Researcher: What is the starting design, and how does it sit on its target?

The target is the ATP-dependent Clp protease adaptor ClpS: MGGIVTWPYKVESQPRAESIEFKPTPLEQVTGEIWDTVLLDDDDHTYDYVIGMLHAIFGYPHMKCFLLTRQVDTSGRVIVFRGCKKDAEWGRDAILNYGRDPLLERSKGSMKAIIEQFS

The starting minibinder has 63 residues: QRKKKLSKEDLEKAKEIFKEYEKYFIKLMGRKPSKEEYIEAAKEYAEEYGFDDFDELIDYWAN

Backbone model:
């Protein structure tokens, strides 16, 4: 069976975190505050970078990563994860530590991300 | 949690996005998506926007 889409582009310049793999609490099981991880647009990263990053960090399918990338490109920001605060912070930190876009000489580092309380 | 039906406008928007996705997929993968990959993409699109009827999206892609 295996995956339907083989992802040929990998961002090999990012060091691997030796932290806990992302295994978020399912949203329906969150009993307190709900928080969003919000990805913020900039001109220093390509579509390939953003799609690859979201797949690597959150494990999202190719279409979802594409839609999120399209949204941040068109709207300047996009909610990439919703859950408990700890998990939202993990998502933000993973984005902030992912590294520069090797396809762009002007890229100086990771994309920006924040967390925002949803409820 | 509340699912909604695809309007005519929603379907036209989806068609536009699917053409963009297909172009990007071909650029990245060097081939068109398989039927199974189109089905998976349609499911993810419907889930992202809360549509309850992604069979219509699949019919669009398969035909």
């Amino acid at each position: 069976m295996g995956g339907i889409v083989t992802w040929p582009y990998k961002v090999e310049s990012q060091p691997r975190a030796e932290s806990i793999e992302f295994k978020p609490t399912p949203l329906e099981q969150v009993t307190g505050e709900i928080w969003d991880t919000v990805l913020l647009d900039d001109d220093d990263h390509t579509y390939d970078y953003v799609i690859g990053m979201l797949h690597a960090i959150f494990g999202y399918p190719h279409m979802k990563c594409f839609l999120l990338t399209r949204q941040v490109d068109t709207s300047g920001r996009v909610i990439v994860f919703r859950g408990c605060k700890k998990d939202a912070e993990w998502g933000r930190d993973a984005i902030l530590n992912y590294g520069r876009d090797p396809l762009l000489e002007r890229s100086k580092g990771s994309m920006k991300a924040i967390i925002e309380q949803f409820s | 949690q509340r699912k909604k039906k695809l309007s005519k406008e929603d379907l036209e928007k989806a068609k536009e996005i699917f053409k963009e996705y297909e172009k990007y997929f071909i650029k990245l993968m060097g081939r068109k998506p398989s039927k199974e990959e189109y089905i998976e993409a349609a499911k993810e699109y419907a889930e992202e926007y809360g549509f309850d009827d992604f069979d219509e999206l699949i019919d669009y892609w398969a035909n």

Modeller: All structures and outcomes here are computed, so experiments might show something different. On binder helix 1, Tyr21 and Tyr24 cover ClpS His62 and Phe66, Ile17 and Glu20 meet ClpS Arg70, and Phe25, Leu28 and Met29 touch the target's N-terminal stretch. Helix 2 lies along ClpS Pro61, Met63 and Leu67.

Researcher: How does the binder fare with Tyr21Val + Met29Thr + Glu37Trp?

Modeller: It scores far below the start. Val21 loses tyrosine's hydrogen bond and packing with ClpS His62, and Thr29 lets go of ClpS Val5 and Thr6. New contacts with ClpS Trp7 apparently cannot compensate.

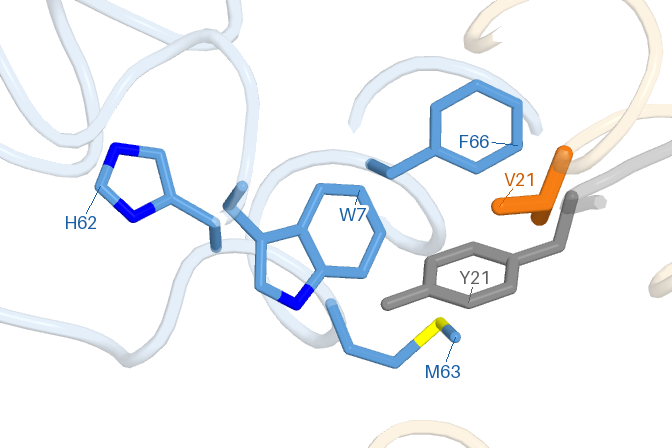
Tyr21Val, with the old side chain gray, the new orange, and ClpS Trp7, His62, Met63 and Phe66 blue. Each close-up shows one of several predicted models, with close polar atoms joined by dashes; the text follows the consensus of the predictions, so the two can differ.

Researcher: What about Lys3Leu + Lys8Leu?

Modeller: The pair is predicted to be neutral. Neither position holds a contact with ClpS, as lysine or as leucine.

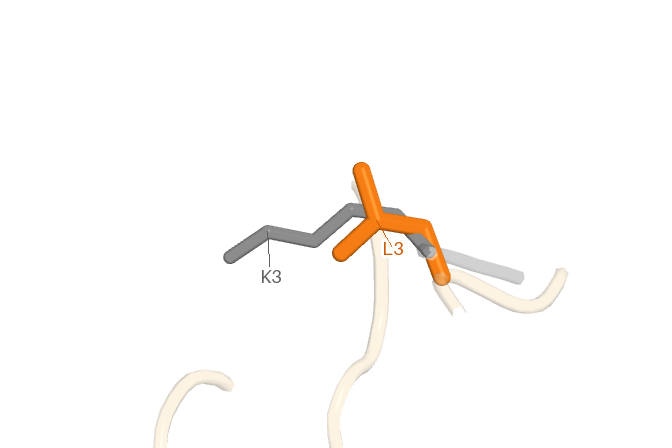
Lys3Leu, with no target residue near enough to draw.

Researcher: And Glu37Leu + Tyr45Asp + Tyr49Thr, on helix 2?

Modeller: A large predicted loss, and the binder cannot be placed reliably. Both tyrosines lie against ClpS Leu67, which small polar replacements probably cover poorly.

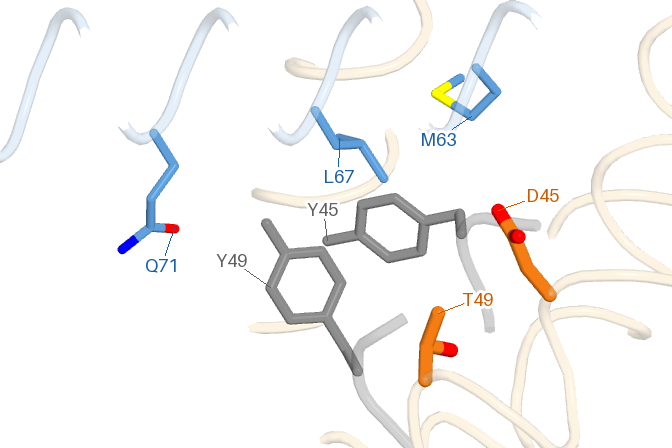
Tyr45Asp + Tyr49Thr laid onto the earlier pose, beside ClpS Met63, Leu67 and Gln71.

Researcher: What does Lys8Leu + Lys13Glu + Glu44Ser do?

Modeller: It scores above the start and becomes the best design so far. Only position 44 touches ClpS, at the target's Pro61 and Met63, both before and after. A short side chain may suit that nonpolar patch, though the edit is not isolated.

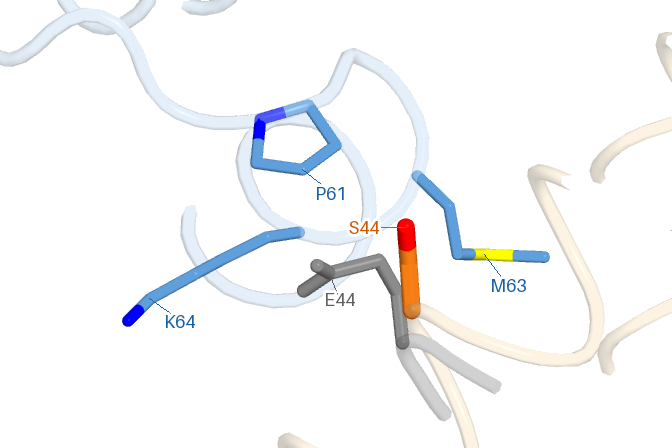
Glu44Ser beside ClpS Pro61, Met63 and Lys64.

Researcher: From there, Tyr21Leu + Phe25Trp + Glu37Lys?

Modeller: This candidate underperforms heavily in silico and has no dependable pose. Tyr21 rests on ClpS Trp7, Met63 and Phe66, while Phe25 only grazes that tryptophan. Removing one ring and enlarging the other may spoil helix 1's fit.

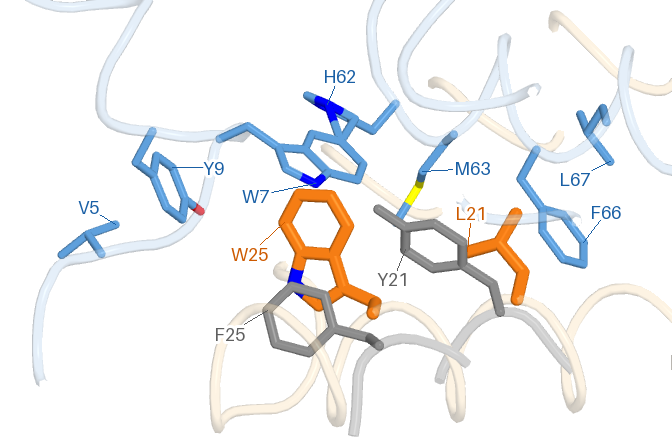
Tyr21Leu + Phe25Trp near ClpS Trp7, His62, Met63 and Phe66.

Researcher: How about Lys27Arg + Met29Phe + Glu48Val + Asp53Ser?

Modeller: A predicted gain, and all four edits carry forward. Val48 gives up a salt bridge to ClpS Lys64 but stays against that lysine and ClpS Leu67, plausibly a better match for a nonpolar side chain. The binder's Glu47 takes over the bridge, and Ser44 also reaches the lysine. Phe29 trades methionine's packing for glancing contact with ClpS Tyr9 and His62.

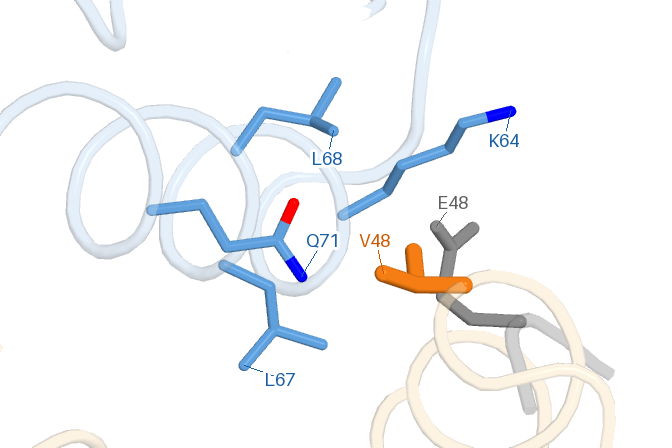
Glu48Val beside ClpS Lys64, Leu67, Leu68 and Gln71.

Researcher: And Phe29Met + Val48Glu + Ser53Asp?

Modeller: It scores below the best design so far. Glu48 reclaims ClpS Lys64, while the binder's Ser44 and Glu47 lose it. Since Arg27 stays, that edit alone seems not to explain the previous gain.

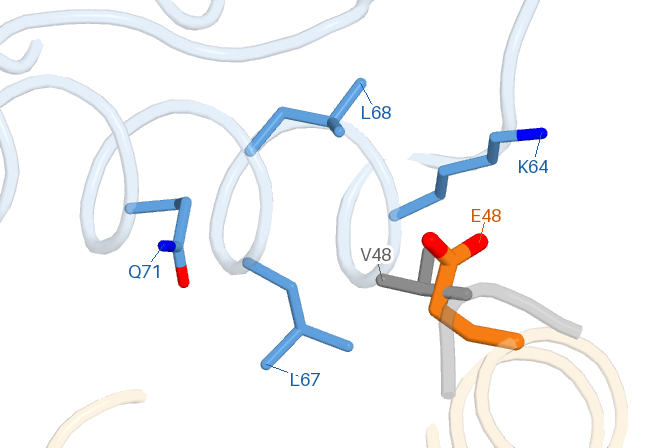
Val48Glu beside ClpS Lys64, Leu67, Leu68 and Gln71.

Researcher: What happens with Phe25Leu + Val48Ala?

Modeller: The pair is predicted to be deleterious. Ala48 only brushes ClpS Leu67, and helix 2 loses its hold on ClpS Lys64, suggesting alanine is too small. Position 25 makes no lasting contact either way.

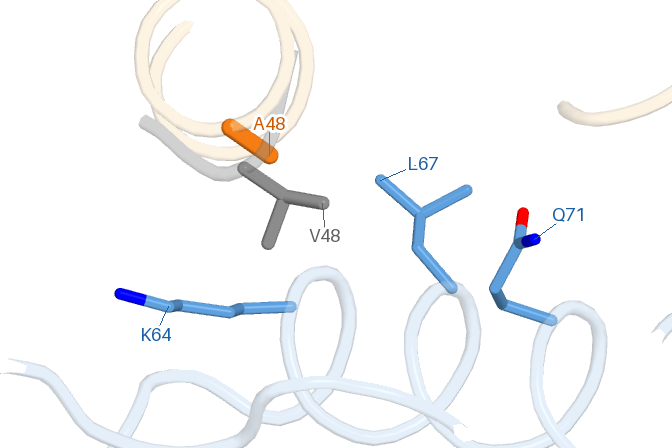
Val48Ala beside ClpS Lys64, Leu67 and Gln71.

Researcher: And with Ser44Asp + Val48Gln?

Modeller: It scores about level and is not kept. The pose shifts and the bridge to ClpS Lys64 goes. Asp44 lying on ClpS Pro61 and Met63, with Gln48 still on ClpS Leu67, may offset that.

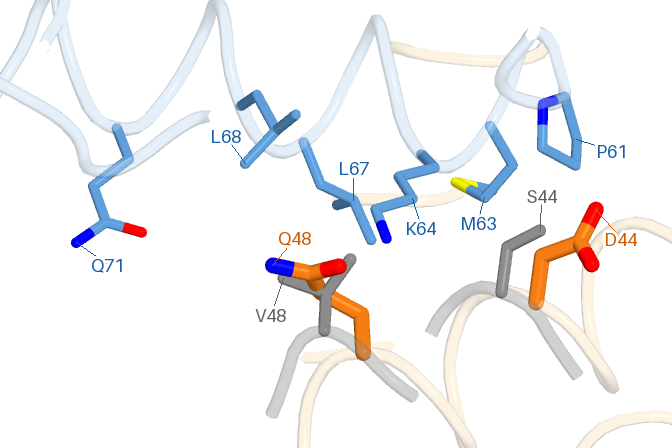
Ser44Asp + Val48Gln near ClpS Pro61, Met63, Lys64 and Leu67.

Researcher: What about Leu28Phe + Glu37Gln + Ala41His?

Modeller: A predicted loss. Phe28 drops leucine's faint contacts with ClpS Tyr9 and His62. His41 still meets ClpS Met63, but may be too bulky or polar there.

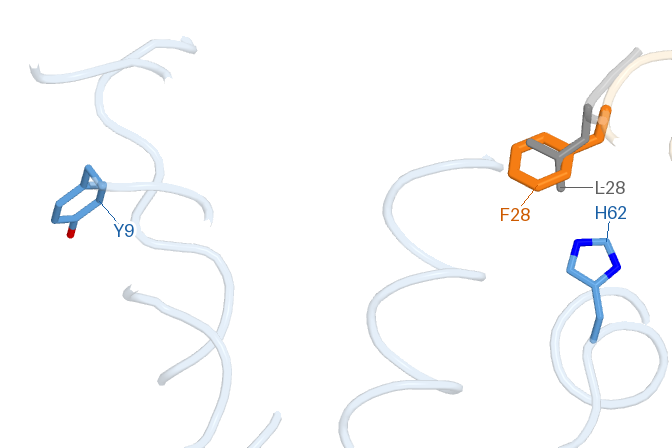
Leu28Phe near ClpS Tyr9 and His62.

Researcher: How does Tyr21Met + Glu36Ala fare?

Modeller: It is predicted to be neutral, so Tyr21 stays. In a shifted pose, Met21 keeps the target's Met63 and Phe66 and exchanges its His62 for Leu67. A long, flexible hydrophobic side chain can apparently stand in for the ring.

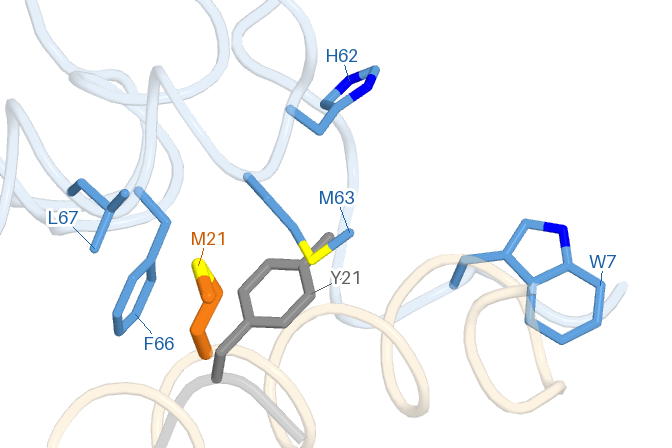
Tyr21Met among ClpS Trp7, His62, Met63, Phe66 and Leu67.

Researcher: And Phe18Glu + Phe29Leu + Glu40Lys + Glu47Gln?

Modeller: It underperforms in silico. Binder positions 18, 40 and 47 lose ClpS Met63, Pro61 and Lys64 respectively, which probably outweighs Leu29's new packing against ClpS Trp7 and Pro8.

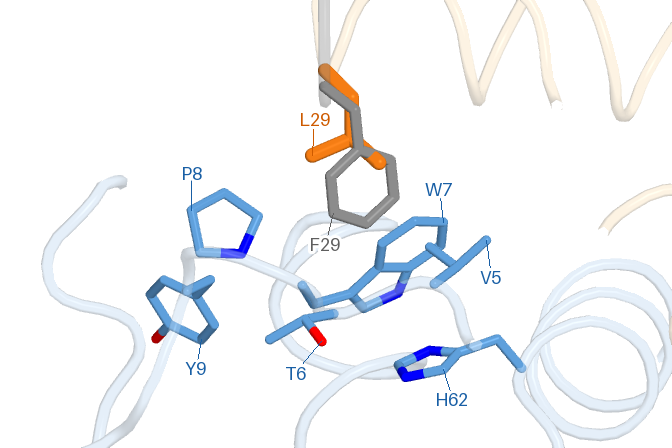
Phe29Leu near ClpS Trp7, Pro8, Tyr9 and His62.

Researcher: What does Ala14Ser + Glu37Asp do?

Modeller: It outperforms the best design so far in silico and replaces it. Neither position engages ClpS steadily before or after, so the contacts leave this unexplained.

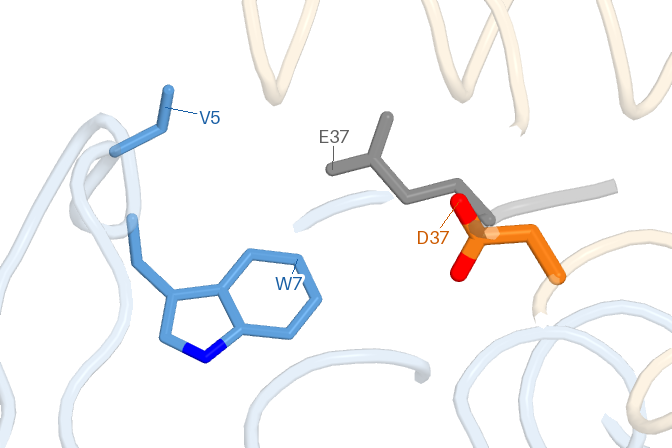
Glu37Asp with ClpS Val5 and Trp7.

Researcher: From there, Tyr24Phe + Leu28Trp + Phe29Tyr?

Modeller: Essentially no predicted change, so it is set aside. Trp28 spreads over ClpS Trp7, Pro8, Asp48, Gly52 and His62, and Tyr29 hydrogen-bonds to that histidine. Helix 2 meanwhile releases ClpS Lys64, perhaps cancelling any benefit.

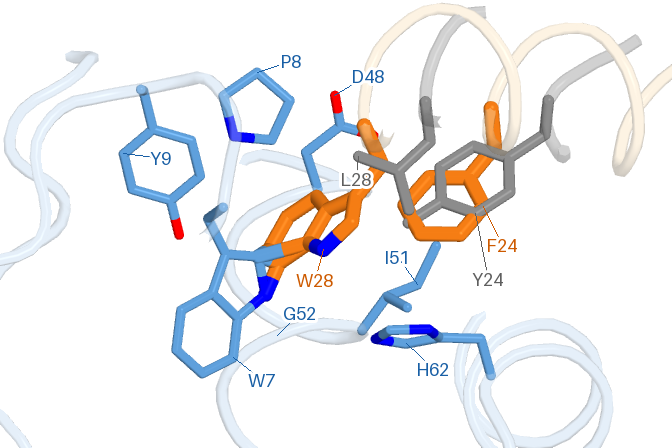
Leu28Trp + Tyr24Phe near ClpS Trp7, Pro8, Asp48, Ile51 and His62.

Researcher: How about Leu28Ile + Ala41Arg + Tyr45Phe?

Modeller: It scores far below the best design so far. Ile28 reaches ClpS Val5 and Trp7, but Phe45 loses ClpS Met63. Arg41 puts a long, charged side chain against that methionine, a likely mismatch.

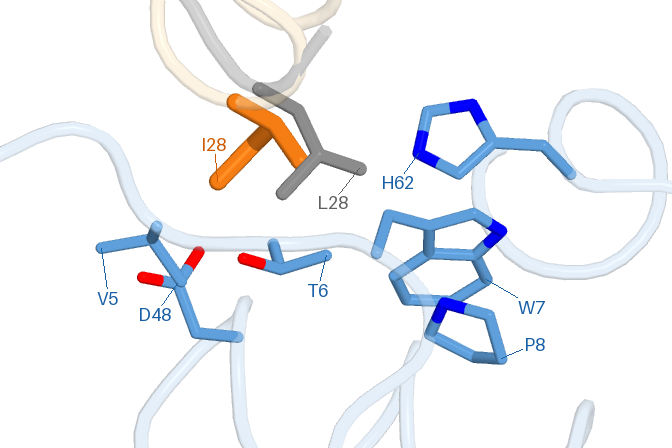
Leu28Ile near ClpS Val5, Trp7, Pro8 and His62.

Researcher: And Tyr21Pro + Tyr24Phe + Glu47Lys?

Modeller: This is predicted to be strongly deleterious, with no trustworthy placement. Proline removes the ring from ClpS His62, Met63 and Phe66 and may kink helix 1. Lys47 could also repel ClpS Lys64, formerly a salt-bridge partner.

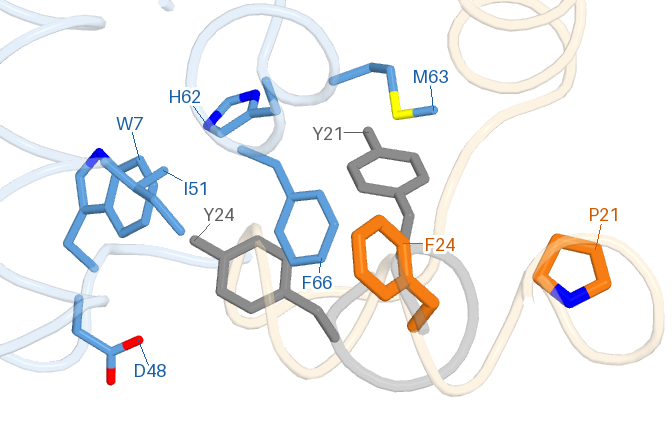
Tyr24Phe + Tyr21Pro laid onto the earlier pose, near ClpS Ile51, His62, Met63 and Phe66.

Researcher: What happens with Ala41Ser + Ser44Arg + Glu47Gln?

Modeller: A large predicted loss. Positions 44 and 47 both lose ClpS Lys64, whose charge may disfavor a nearby arginine. Ser41 still touches ClpS Met63 but brings a hydroxyl to a nonpolar contact.

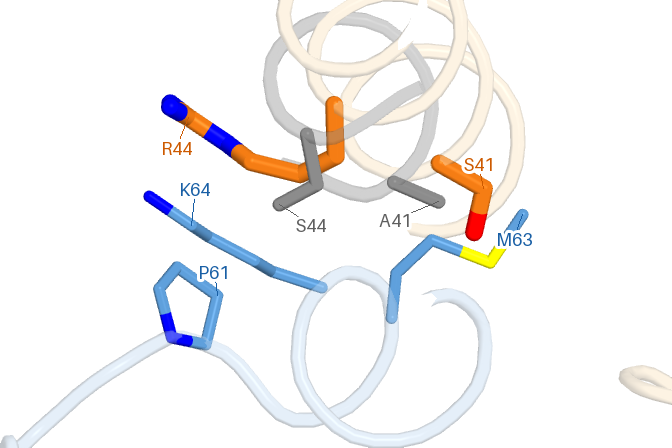
Ser44Arg + Ala41Ser beside ClpS Pro61, Met63 and Lys64.

Researcher: And with Ile17Val + Leu28Gln + Glu47Tyr?

Modeller: This candidate scores about the same and is not adopted. Val17 keeps ClpS Arg70, while Tyr47 merely skims ClpS Lys64. The binder's Tyr24 gains ClpS Asp48 and His62, possibly making up for the missing salt bridge.

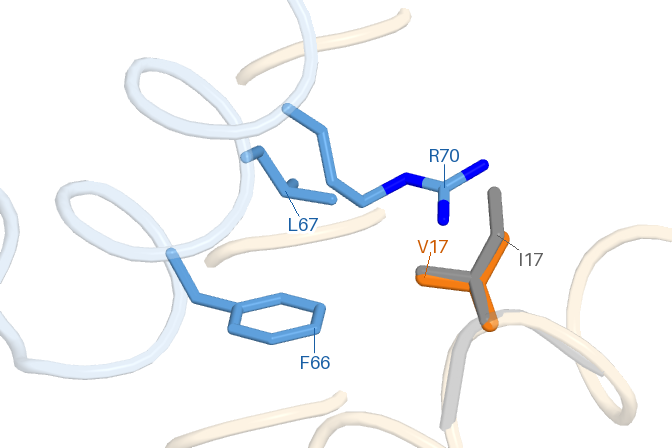
Ile17Val, with the old binder laid onto the new pose, beside ClpS Phe66, Leu67 and Arg70.

Researcher: What about Gln1Met + Ser7Thr + Ser44Glu + Val48Glu?

Modeller: It underperforms by a wide margin in silico. The loop edits at 1 and 7 make no stable contact. Glu44 and Glu48 still meet the target, but positions 44 and 47 lose ClpS Lys64. Clustered glutamates may repel each other and suit this largely nonpolar surface poorly.

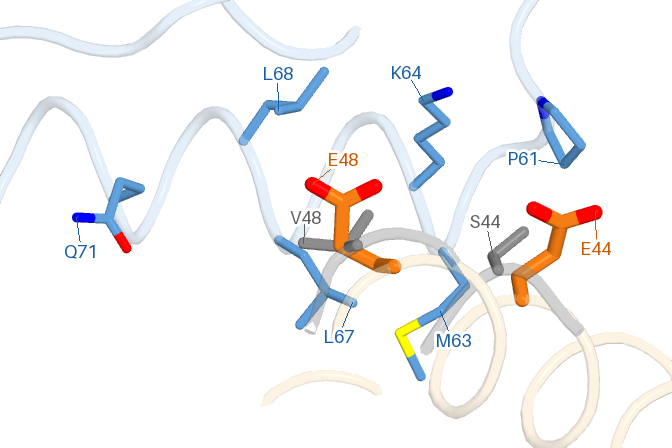
Ser44Glu + Val48Glu near ClpS Pro61, Met63, Lys64 and Leu67.

Researcher: Which design is best overall?

Modeller: The one carrying Lys8Leu + Lys13Glu + Ala14Ser + Lys27Arg + Met29Phe + Glu37Asp + Glu44Ser + Glu48Val + Asp53Ser. It scores far above the start, with a confidently predicted interface.

Its sequence is: QRKKKLSLEDLEESKEIFKEYEKYFIRLFGRKPSKEDYIEAAKSYAEVYGFDSFDELIDYWAN

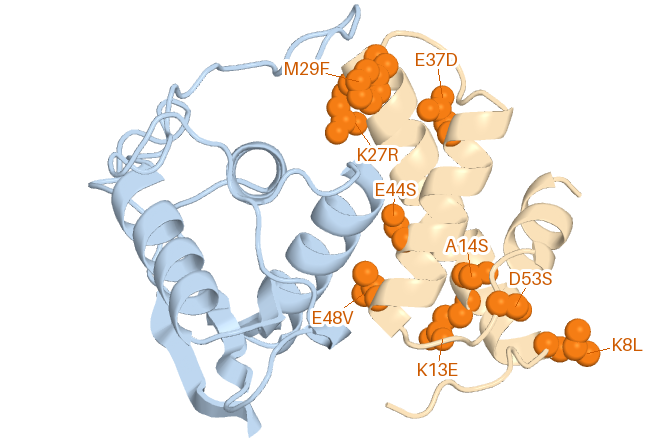
The final complex, with ClpS pale blue, the binder pale orange, and side chains that differ from the start as orange spheres.

Researcher: So what does ClpS want from a binder?

Modeller: The predictions favor nonpolar cover over the target's Met63, Phe66 and Leu67, flanked by salt bridges. On helix 1, that means tyrosine or methionine at 21, an aromatic ring at 24 against ClpS Ile51, and Ile17 and Glu20 at ClpS Arg70. On helix 2, they favor alanine at 41, a short side chain at 44, and Tyr45, Val48 and Tyr49 around ClpS Leu67. Glu47 pairs with ClpS Lys64, although some candidates lose that bridge at no net predicted cost.

Because the edits come in groups, each preference is an inference. The predictions lean against valine, leucine or proline at 21, bulky or polar residues at 41, long charged ones at 44, alanine or glutamate at 48, and small polar replacements for the tyrosines at 45 and 49.